Interviewer: The target is adenylate kinase: MKIIMIGAPGAGKGTYAQYLRDKYCIPHISTGDIFREEVRKGTQLGLIAKQYMDRGELVPDDIVIEIVKKRLQEKDVEKGFILDGFPRTLNQAKALEEVIPVDAVIHVVVSEEVAVRRLSGRVICPVCGRVYNIYYEPKPKNDEVCDYDGSKLVRRQDDEPEIVRNRYRVFYQTFTPIIEYYKERRKLIEINGEGGISFVMPLLEKLLRENGILKLSPCRENL

The starting minibinder is: QFTEEEREFFEKLAEILAKELKELKKENGEISEDVKKFYFSDYEDDNPNGFYFTFYAKELFDKL

Here is the predicted structure of the unmutated complex.
């Protein structure tokens, strides 16, 4: 099962990707993590990418594509993978299809208002890093304090509603051509992400099985 | 396509995040890797080159 997860900020796609990773023992691959690892290891591609960034330049698509291609050739992806944060351009989407065609692209759809409420409700413990939500799960026992250490919870300034609305709009400006590309190729599966994990995951698993994409059994028999 | 206006928006976000995390360090002492990860990598998927902006934010944080 080779899938891409996409969704606007606040859609919850990372949570759903981790659920599939844990249940079916396939890697959840984040492009940001790939980049940081290549730079950390001092690989040729990682050093080239770092040189662009050190000069205040965006990393070219062909460098991004090569780093992702390298990662997807590793042994741990043999049963499949969940790719997150790539493709981010139409050129990247086309390049991926030439090398490792995916089975489906999962677009997790939420309204702008749900995205704003989810992100504006996020709070983090600045000491231990635990993340809560004051409107949704996981809620802190007390809205103002970490359940673990009692530290005052903080909200990121960029989770303010107006900033979140702009992030949401930029997402659709960027990803609409990619969504259309995969829809034309009959690889797009859209799901309603507003019901939360208990609603979304049974529906997503059913859709993936009905489309012949999910053929794996749970890697833990009791799940 | 990714516009100059969108680039400026994400550069401004990176600056806000770096400054905010520096203030949290002043108030709470050492910042855990989980908190740094929350601040520097969460929005990477919002734009075509998000890891550039989170790299920029981290570099700015280290300088402040």
């Amino acid at each position: 099962m080779k899938i891409i997860m996409i969704g606007a900020p606040g859609a919850g796609k990372g949570t759903y990707a981790q659920y599939l990773r844990d249940k079916y023992c396939i890697p959840h691959i984040s492009t940001g993590d790939i980049f940081r690892e290549e730079v950390r290891k001092g690989t040729q591609l990682g050093l080239i990418a770092k040189q662009y960034m050190d000069r205040g330049e965006l990393v070219p698509d062909d460098i991004v594509i090569e780093i992702v291609k390298k990662r997807l050739q590793e042994k741990d992806v043999e049963k499949g993978f969940i790719l997150d944060g790539f493709p981010r351009t139409l050129n990247q989407a086309k390049a991926l299809e030439e090398v490792i065609p995916v089975d489906a692209v999962i677009h997790v759809v939420v309204s702008e208002e749900v995205a704003v409420r989810r992100l504006s409700g996020r709070v983090i413990c600045p000491v231990c890093g635990r993340v809560y939500n004051i409107y949704y799960e996981p809620k802190p026992k007390n809205d103002e304090v970490c359940d673990y250490d009692g530290s005052k919870l903080v909200r990121r300034q960029d989770d303010e509603p107006e900033i979140v609305r702009n992030r949401y709009r930029v997402f659709y400006q960027t990803f609409t051509p990619i969504i259309e590309y995969y829809k034309e190729r009959r690889k797009l599966i859209e799901i309603n992400g507003e019901g939360g994990i208990s609603f979304v995951m049974p529906l997503l698993e059913k859709l993936l099985r009905e489309n012949g994409i999910l053929k794996l059994s749970p890697c833990r028999e009791n799940l | 396509q990714f516009t100059e206006e969108e680039r400026e928006f994400f550069e401004k976000l990176a600056e806000i995040l770096a400054k905010e995390l520096k203030e949290l360090k002043k108030e709470n002492g050492e910042i855990s890797e989980d908190v740094k990860k929350f601040y520097f990598s969460d929005y990477e998927d919002d734009n075509p080159n998000g890891f550039y902006f989170t790299f920029y934010a981290k570099e700015l944080f280290d300088k402040l």

Every structure and binding effect here is a model's prediction, with nothing measured.

What happens in the first trial, with binder mutations R7→Y and F55→H?

Designer: Predicted binding is about the same, so neither is kept. Tyrosine preserves R7's hydrogen bond to the backbone of the target's G56. In helix 3, histidine stays against target M53 but trades packing on K50 and D54 for a hydrogen bond to D54, possibly an even exchange.

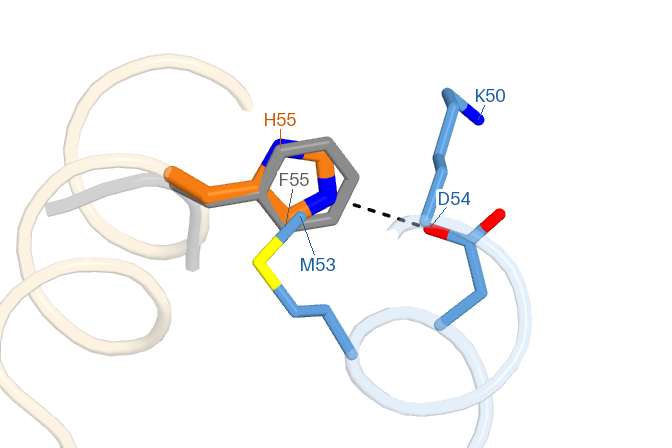
F55→H beside target K50, M53 and D54, with the old side chain gray, the new one orange and target residues blue. Throughout, dashed lines are the polar contacts of just the one model drawn; the text follows the consensus of the predictions, so the two can differ.

Interviewer: What about Y39→F, in helix 2?

Designer: It is predicted to impair binding. Either ring rests on the target's R156, so the contacts don't explain why the hydroxyl matters.

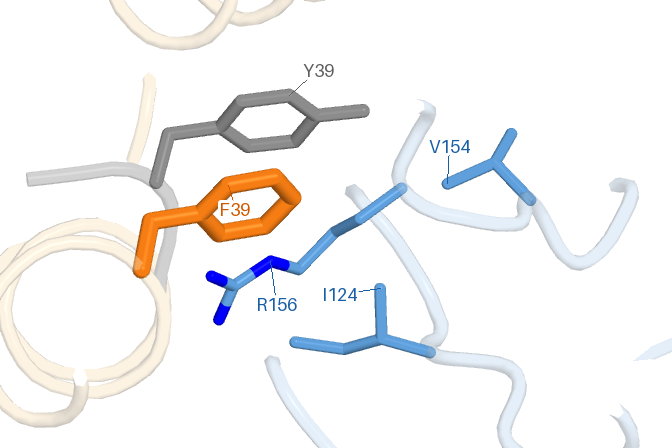
Y39→F with target I124, V154 and R156.

Interviewer: And L13→K with N28→R, both in helix 1?

Designer: That design is predicted to bind more weakly. L13 normally lies against the target's I163 and R167, and N28 against its P126. The mutant cannot be placed reliably, so its contacts are unknown. A lysine near target R167 might be repelled, but either mutation could be responsible.

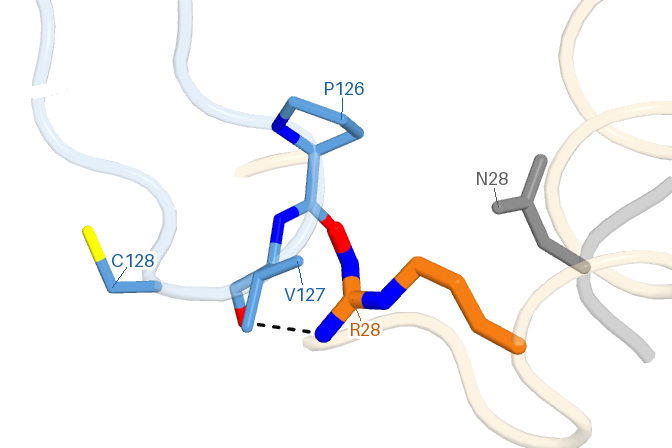
N28→R near target P126, V127 and C128.

Interviewer: How does Y43→W fare?

Designer: It is predicted to improve binding and joins the best design so far. Both rings, on helix 2, only graze the target's R156, D158 and R167. Elsewhere, binder F51 gains packing on target R88, while binder D45 loses packing on target K13. The larger ring may fill space better, though the contacts give no clear reason.

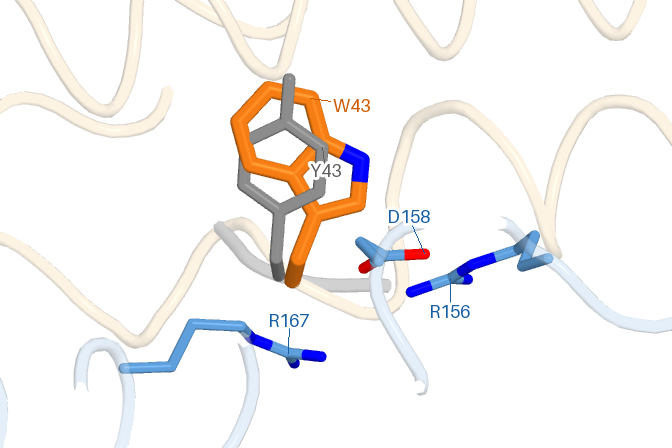
Y43→W alongside target R156, D158 and R167.

Interviewer: On that background, what do N49→Y and F55→Y do?

Designer: The design is predicted to bind more tightly, and both carry forward. In the binder's loop, Y49 still leans on target L58 but gives up asparagine's hydrogen bond to the V59 backbone. Y55 keeps its ring against target M53 and adds a hydrogen bond to D54, while binder D46 now touches target P9. Tyrosine plausibly suits a methionine beside an acid, offering both a ring and a donor. Still, histidine makes that bond too without a net gain, and neither mutation is tried alone.

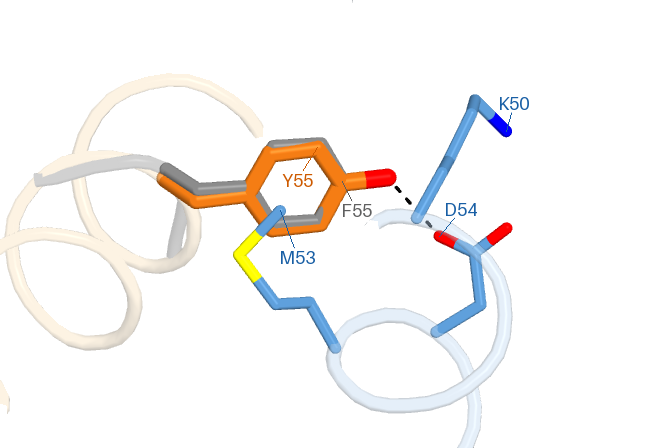
F55→Y with target K50, M53 and D54.

Interviewer: What comes of E6→F, in helix 1?

Designer: It is predicted to impair binding severely. Phenylalanine keeps glutamate's contact with the target's V170 and reaches Q173 as well, but binder D46 stops packing against target R167. A large nonpolar ring may fit poorly here and disturb the interface elsewhere.

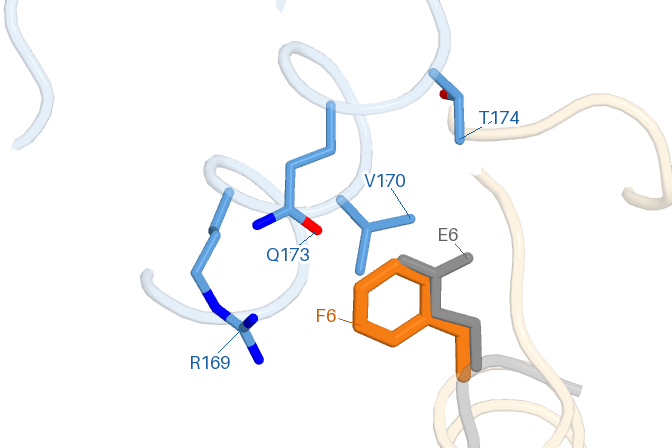
E6→F near target V170, Q173 and T174.

Interviewer: And E20→Q together with Y52→W?

Designer: The pair is predicted to impair binding, so neither is kept. In helix 1, Q20 retains a hydrogen bond to the backbone of target Q157 and swaps one to its side chain for one to the R155 backbone. In helix 3, tryptophan keeps tyrosine's contacts with target M53 and G56 but loses L58. The binder also loses D45's salt bridge to target K13 and some packing on target R88. The bulkier ring may be at fault, but this trial doesn't isolate it.

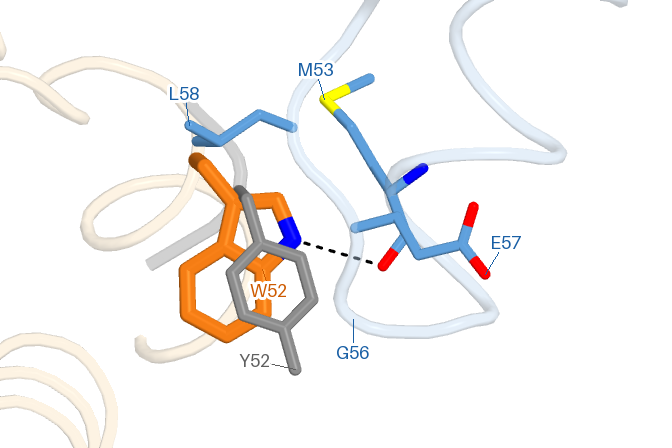
Y52→W beside target M53, G56, E57 and L58.

Interviewer: What about G50→Y and Y55→I, both in helix 3?

Designer: That design is predicted to bind far more weakly. G50 only brushes the target's R88, and tyrosine there finds no stable partner. I55 touches target F35, R36 and M53 but cannot hydrogen-bond to D54. Binder D45 also loses its salt bridges to target K13 and R88. Those losses may outweigh a new bridge from binder E59 to target K50.

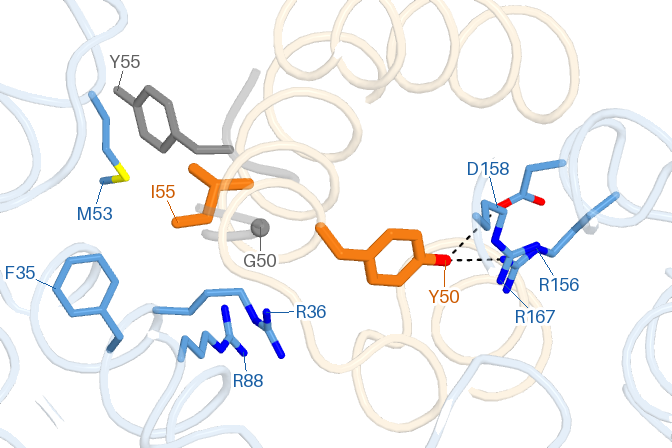
Y55→I and G50→Y with target F35, R36, M53 and R88.

Interviewer: How does W43→D turn out?

Designer: It is predicted to impair binding greatly. A ring that skims the target's R156 and R167 becomes a negative charge near its D84, and the binder shifts position. Binder D42 exchanges salt bridges to target R122 and R156 for one to R36, which binder E44 loses. Charge repulsion and lost bulk could both drive the shift.

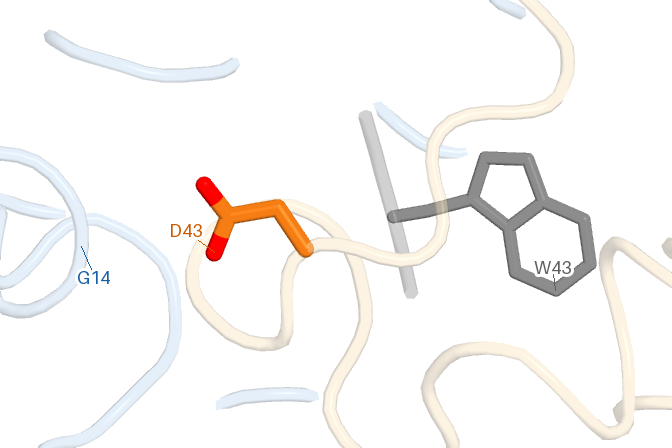
W43→D near target G14, with the old binder laid onto the new pose.

Interviewer: And K37→D with Y49→V?

Designer: The result is predicted to bind much more weakly. In helix 2, K37 has a marginal contact with the target's D33, whereas aspartate holds none. V49 still meets target L58, but target R88 loses its salt bridge with binder D45 and its packing with binder F51. An acid near target D33 may be unwelcome, or valine may support the loop less well.

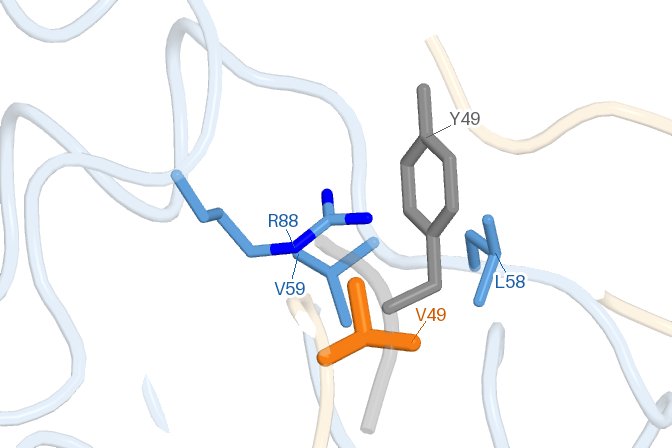
Y49→V beside target L58, V59 and R88.

Interviewer: What do E6→Q and E44→A do?

Designer: They leave predicted binding essentially unchanged, and the best design so far stands. Q6 stays on the target's V170 and adds a hydrogen bond to Q173. In helix 2, alanine gives up E44's salt bridges to target R36 and R88 but keeps its backbone hydrogen bond to R88. Either those bridges are dispensable or the glutamine compensates.

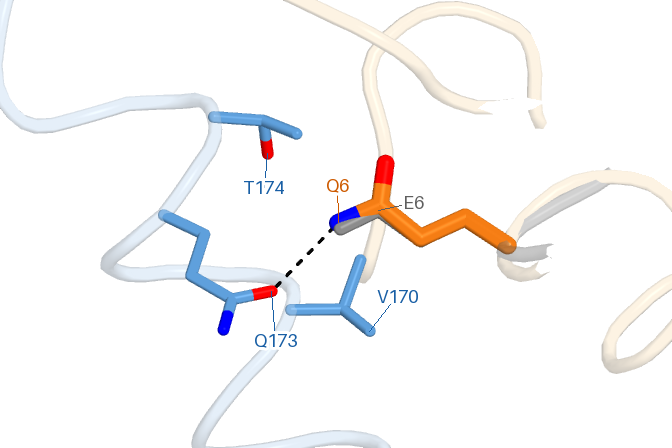
E6→Q with target V170, Q173 and T174.

Interviewer: What about F38→S and D45→E, both in helix 2?

Designer: Together they are predicted to impair binding sharply. F38 nestles against the target's R122, I124, V131 and R156, whereas serine retains only the backbone hydrogen bond to R156. The longer E45 loses the salt bridges to target K13 and R88 and presses against the like-charged D84. Both changes look costly, though their shares can't be separated.

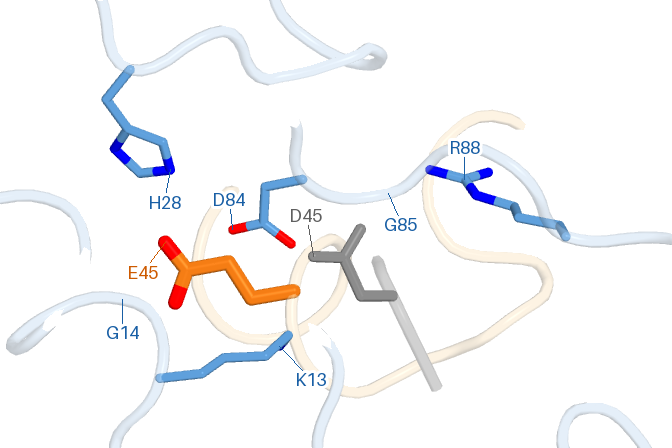
D45→E among target K13, D84, G85 and R88.

Interviewer: And E20→Q paired with F51→L?

Designer: This design is predicted to bind more tightly and becomes the best design so far. Q20 again hydrogen-bonds to the backbone of target R155 and Q157; its amide can donate a bond, which a charged glutamate cannot. In helix 3, leucine keeps phenylalanine's contacts with target F35 and R88 but drops T31, G32 and V64, perhaps sitting more comfortably. Since E20→Q also appears in a losing pair, its partner mutation matters, and its own value is uncertain.

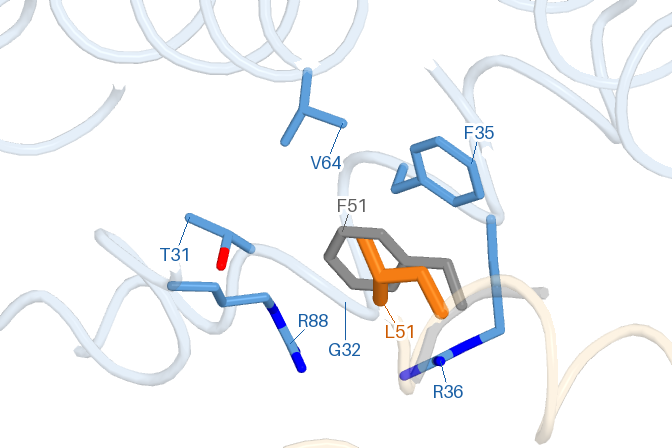
F51→L with target T31, G32, F35, V64 and R88.

Interviewer: From there, what does F38→I do?

Designer: It is predicted to impair binding. Isoleucine keeps the target's I124 and V131, adds G129 and preserves the backbone bond, but no longer packs against R122 or R156. Binder L13 also slips off target R167. A flat aromatic face probably suits those arginines, which serine likewise fails to cover.

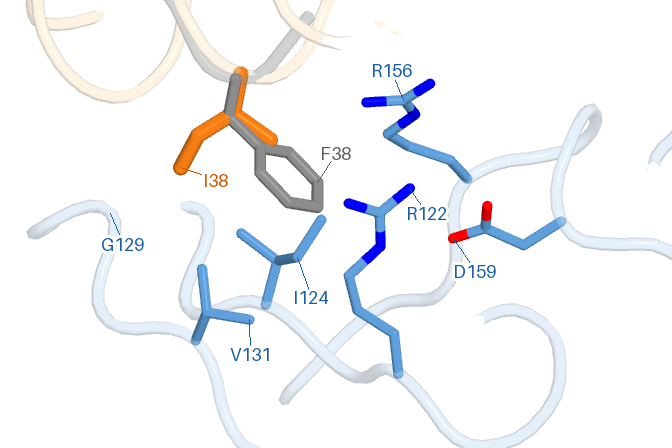
F38→I beside target R122, I124, G129, V131 and R156.

Interviewer: How about Y52→F and Y55→F?

Designer: Without those two hydroxyls, the design is predicted to bind far more weakly. F52 keeps the target's G56 but loses M53 and L58. F55 stays on target M53 without the hydrogen bond to D54. The hydroxyls may help seat helix 3, though either could dominate.

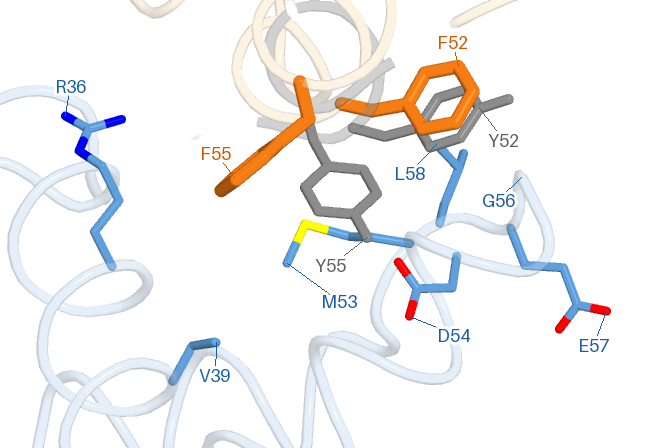
Y55→F and Y52→F near target M53, D54, G56 and L58.

Interviewer: What happens with E44→Y?

Designer: It is predicted to impair binding heavily. The backbone bond to the target's R88 survives, but the salt bridges to R36 and R88 go, and binder P48 and L51 come away from R88. Alanine loses the same bridges with no net cost in its pair, so the ring's bulk is the likelier problem.

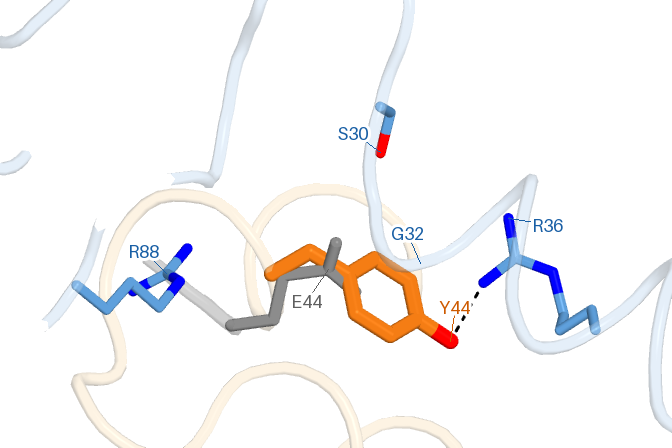
E44→Y with target S30, G32, R36 and R88.

Interviewer: And F9→Q with Y49→M?

Designer: That variant is predicted to bind much more weakly. In helix 1, F9 covers the target's I163, N166 and R167, while glutamine makes no lasting contact, and binder E6 and F10 leave target V170. M49 hardly reaches target L58, where tyrosine packs. Losing either ring could loosen the fit.

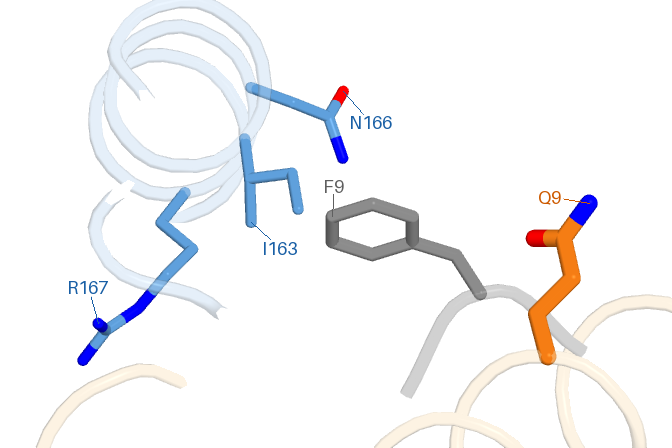
F9→Q beside target I163, N166 and R167.

Interviewer: What about E44→F?

Designer: It is predicted to impair binding severely. The ring meets the target's G32 but loses both salt bridges and the backbone bond to R88. Binder D45 and D46 also lose their bridges to target K13 and R167, respectively. As with tyrosine, bulk here seems to unsettle the neighbors.

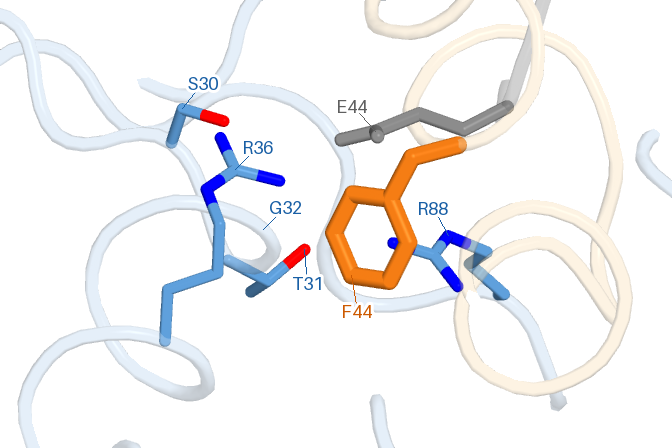
E44→F near target G32, R36 and R88.

Interviewer: Which design is best overall?

Designer: The one carrying E20→Q, Y43→W, N49→Y, F51→L and F55→Y. It is predicted to bind far more tightly than the start, with a confidently modelled interface.

Its sequence is: QFTEEEREFFEKLAEILAKQLKELKKENGEISEDVKKFYFSDWEDDNPYGLYFTYYAKELFDKL

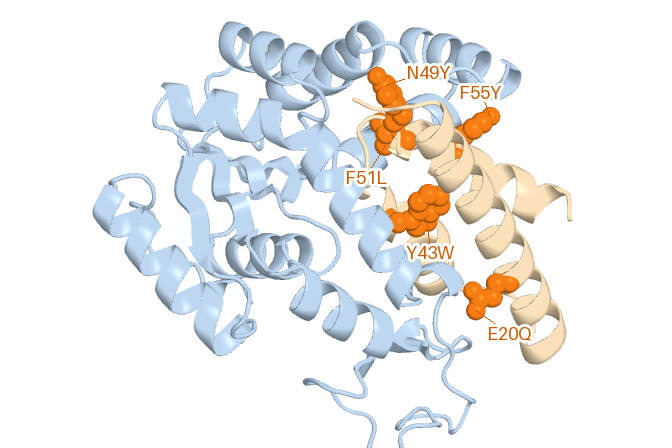
The final complex, with the target pale blue, the binder pale orange and side chains that differ from the start as orange spheres.

Interviewer: What does this target want from a binder?

Designer: The predictions favor an acidic center flanked by nonpolar and aromatic packing. Binder D42, E44, D45 and D46 pair with the target's K13, R36, R88, R122, R156 and R167. Position 44 tolerates alanine, at least alongside Q6, but neither ring tried.

In helix 1, the favored design lays F9, F10 and L13 along the target helix spanning I163 to V170, while Q20 bonds to the target's backbone. Helix 2 does best with F38, Y39 and W43 around target R156. Further along, the predictions prefer Y49, Y52 and Y55 at the target's M53, D54 and L58 patch, with L51 against its F35, though these preferences come from paired mutations.

They disfavor phenylalanine at binder positions 6 and 39, aspartate at 43, and losing the ring at 38. Several of the largest predicted setbacks also break salt bridges at unmutated positions, so a new contact needs weighing against what it disturbs.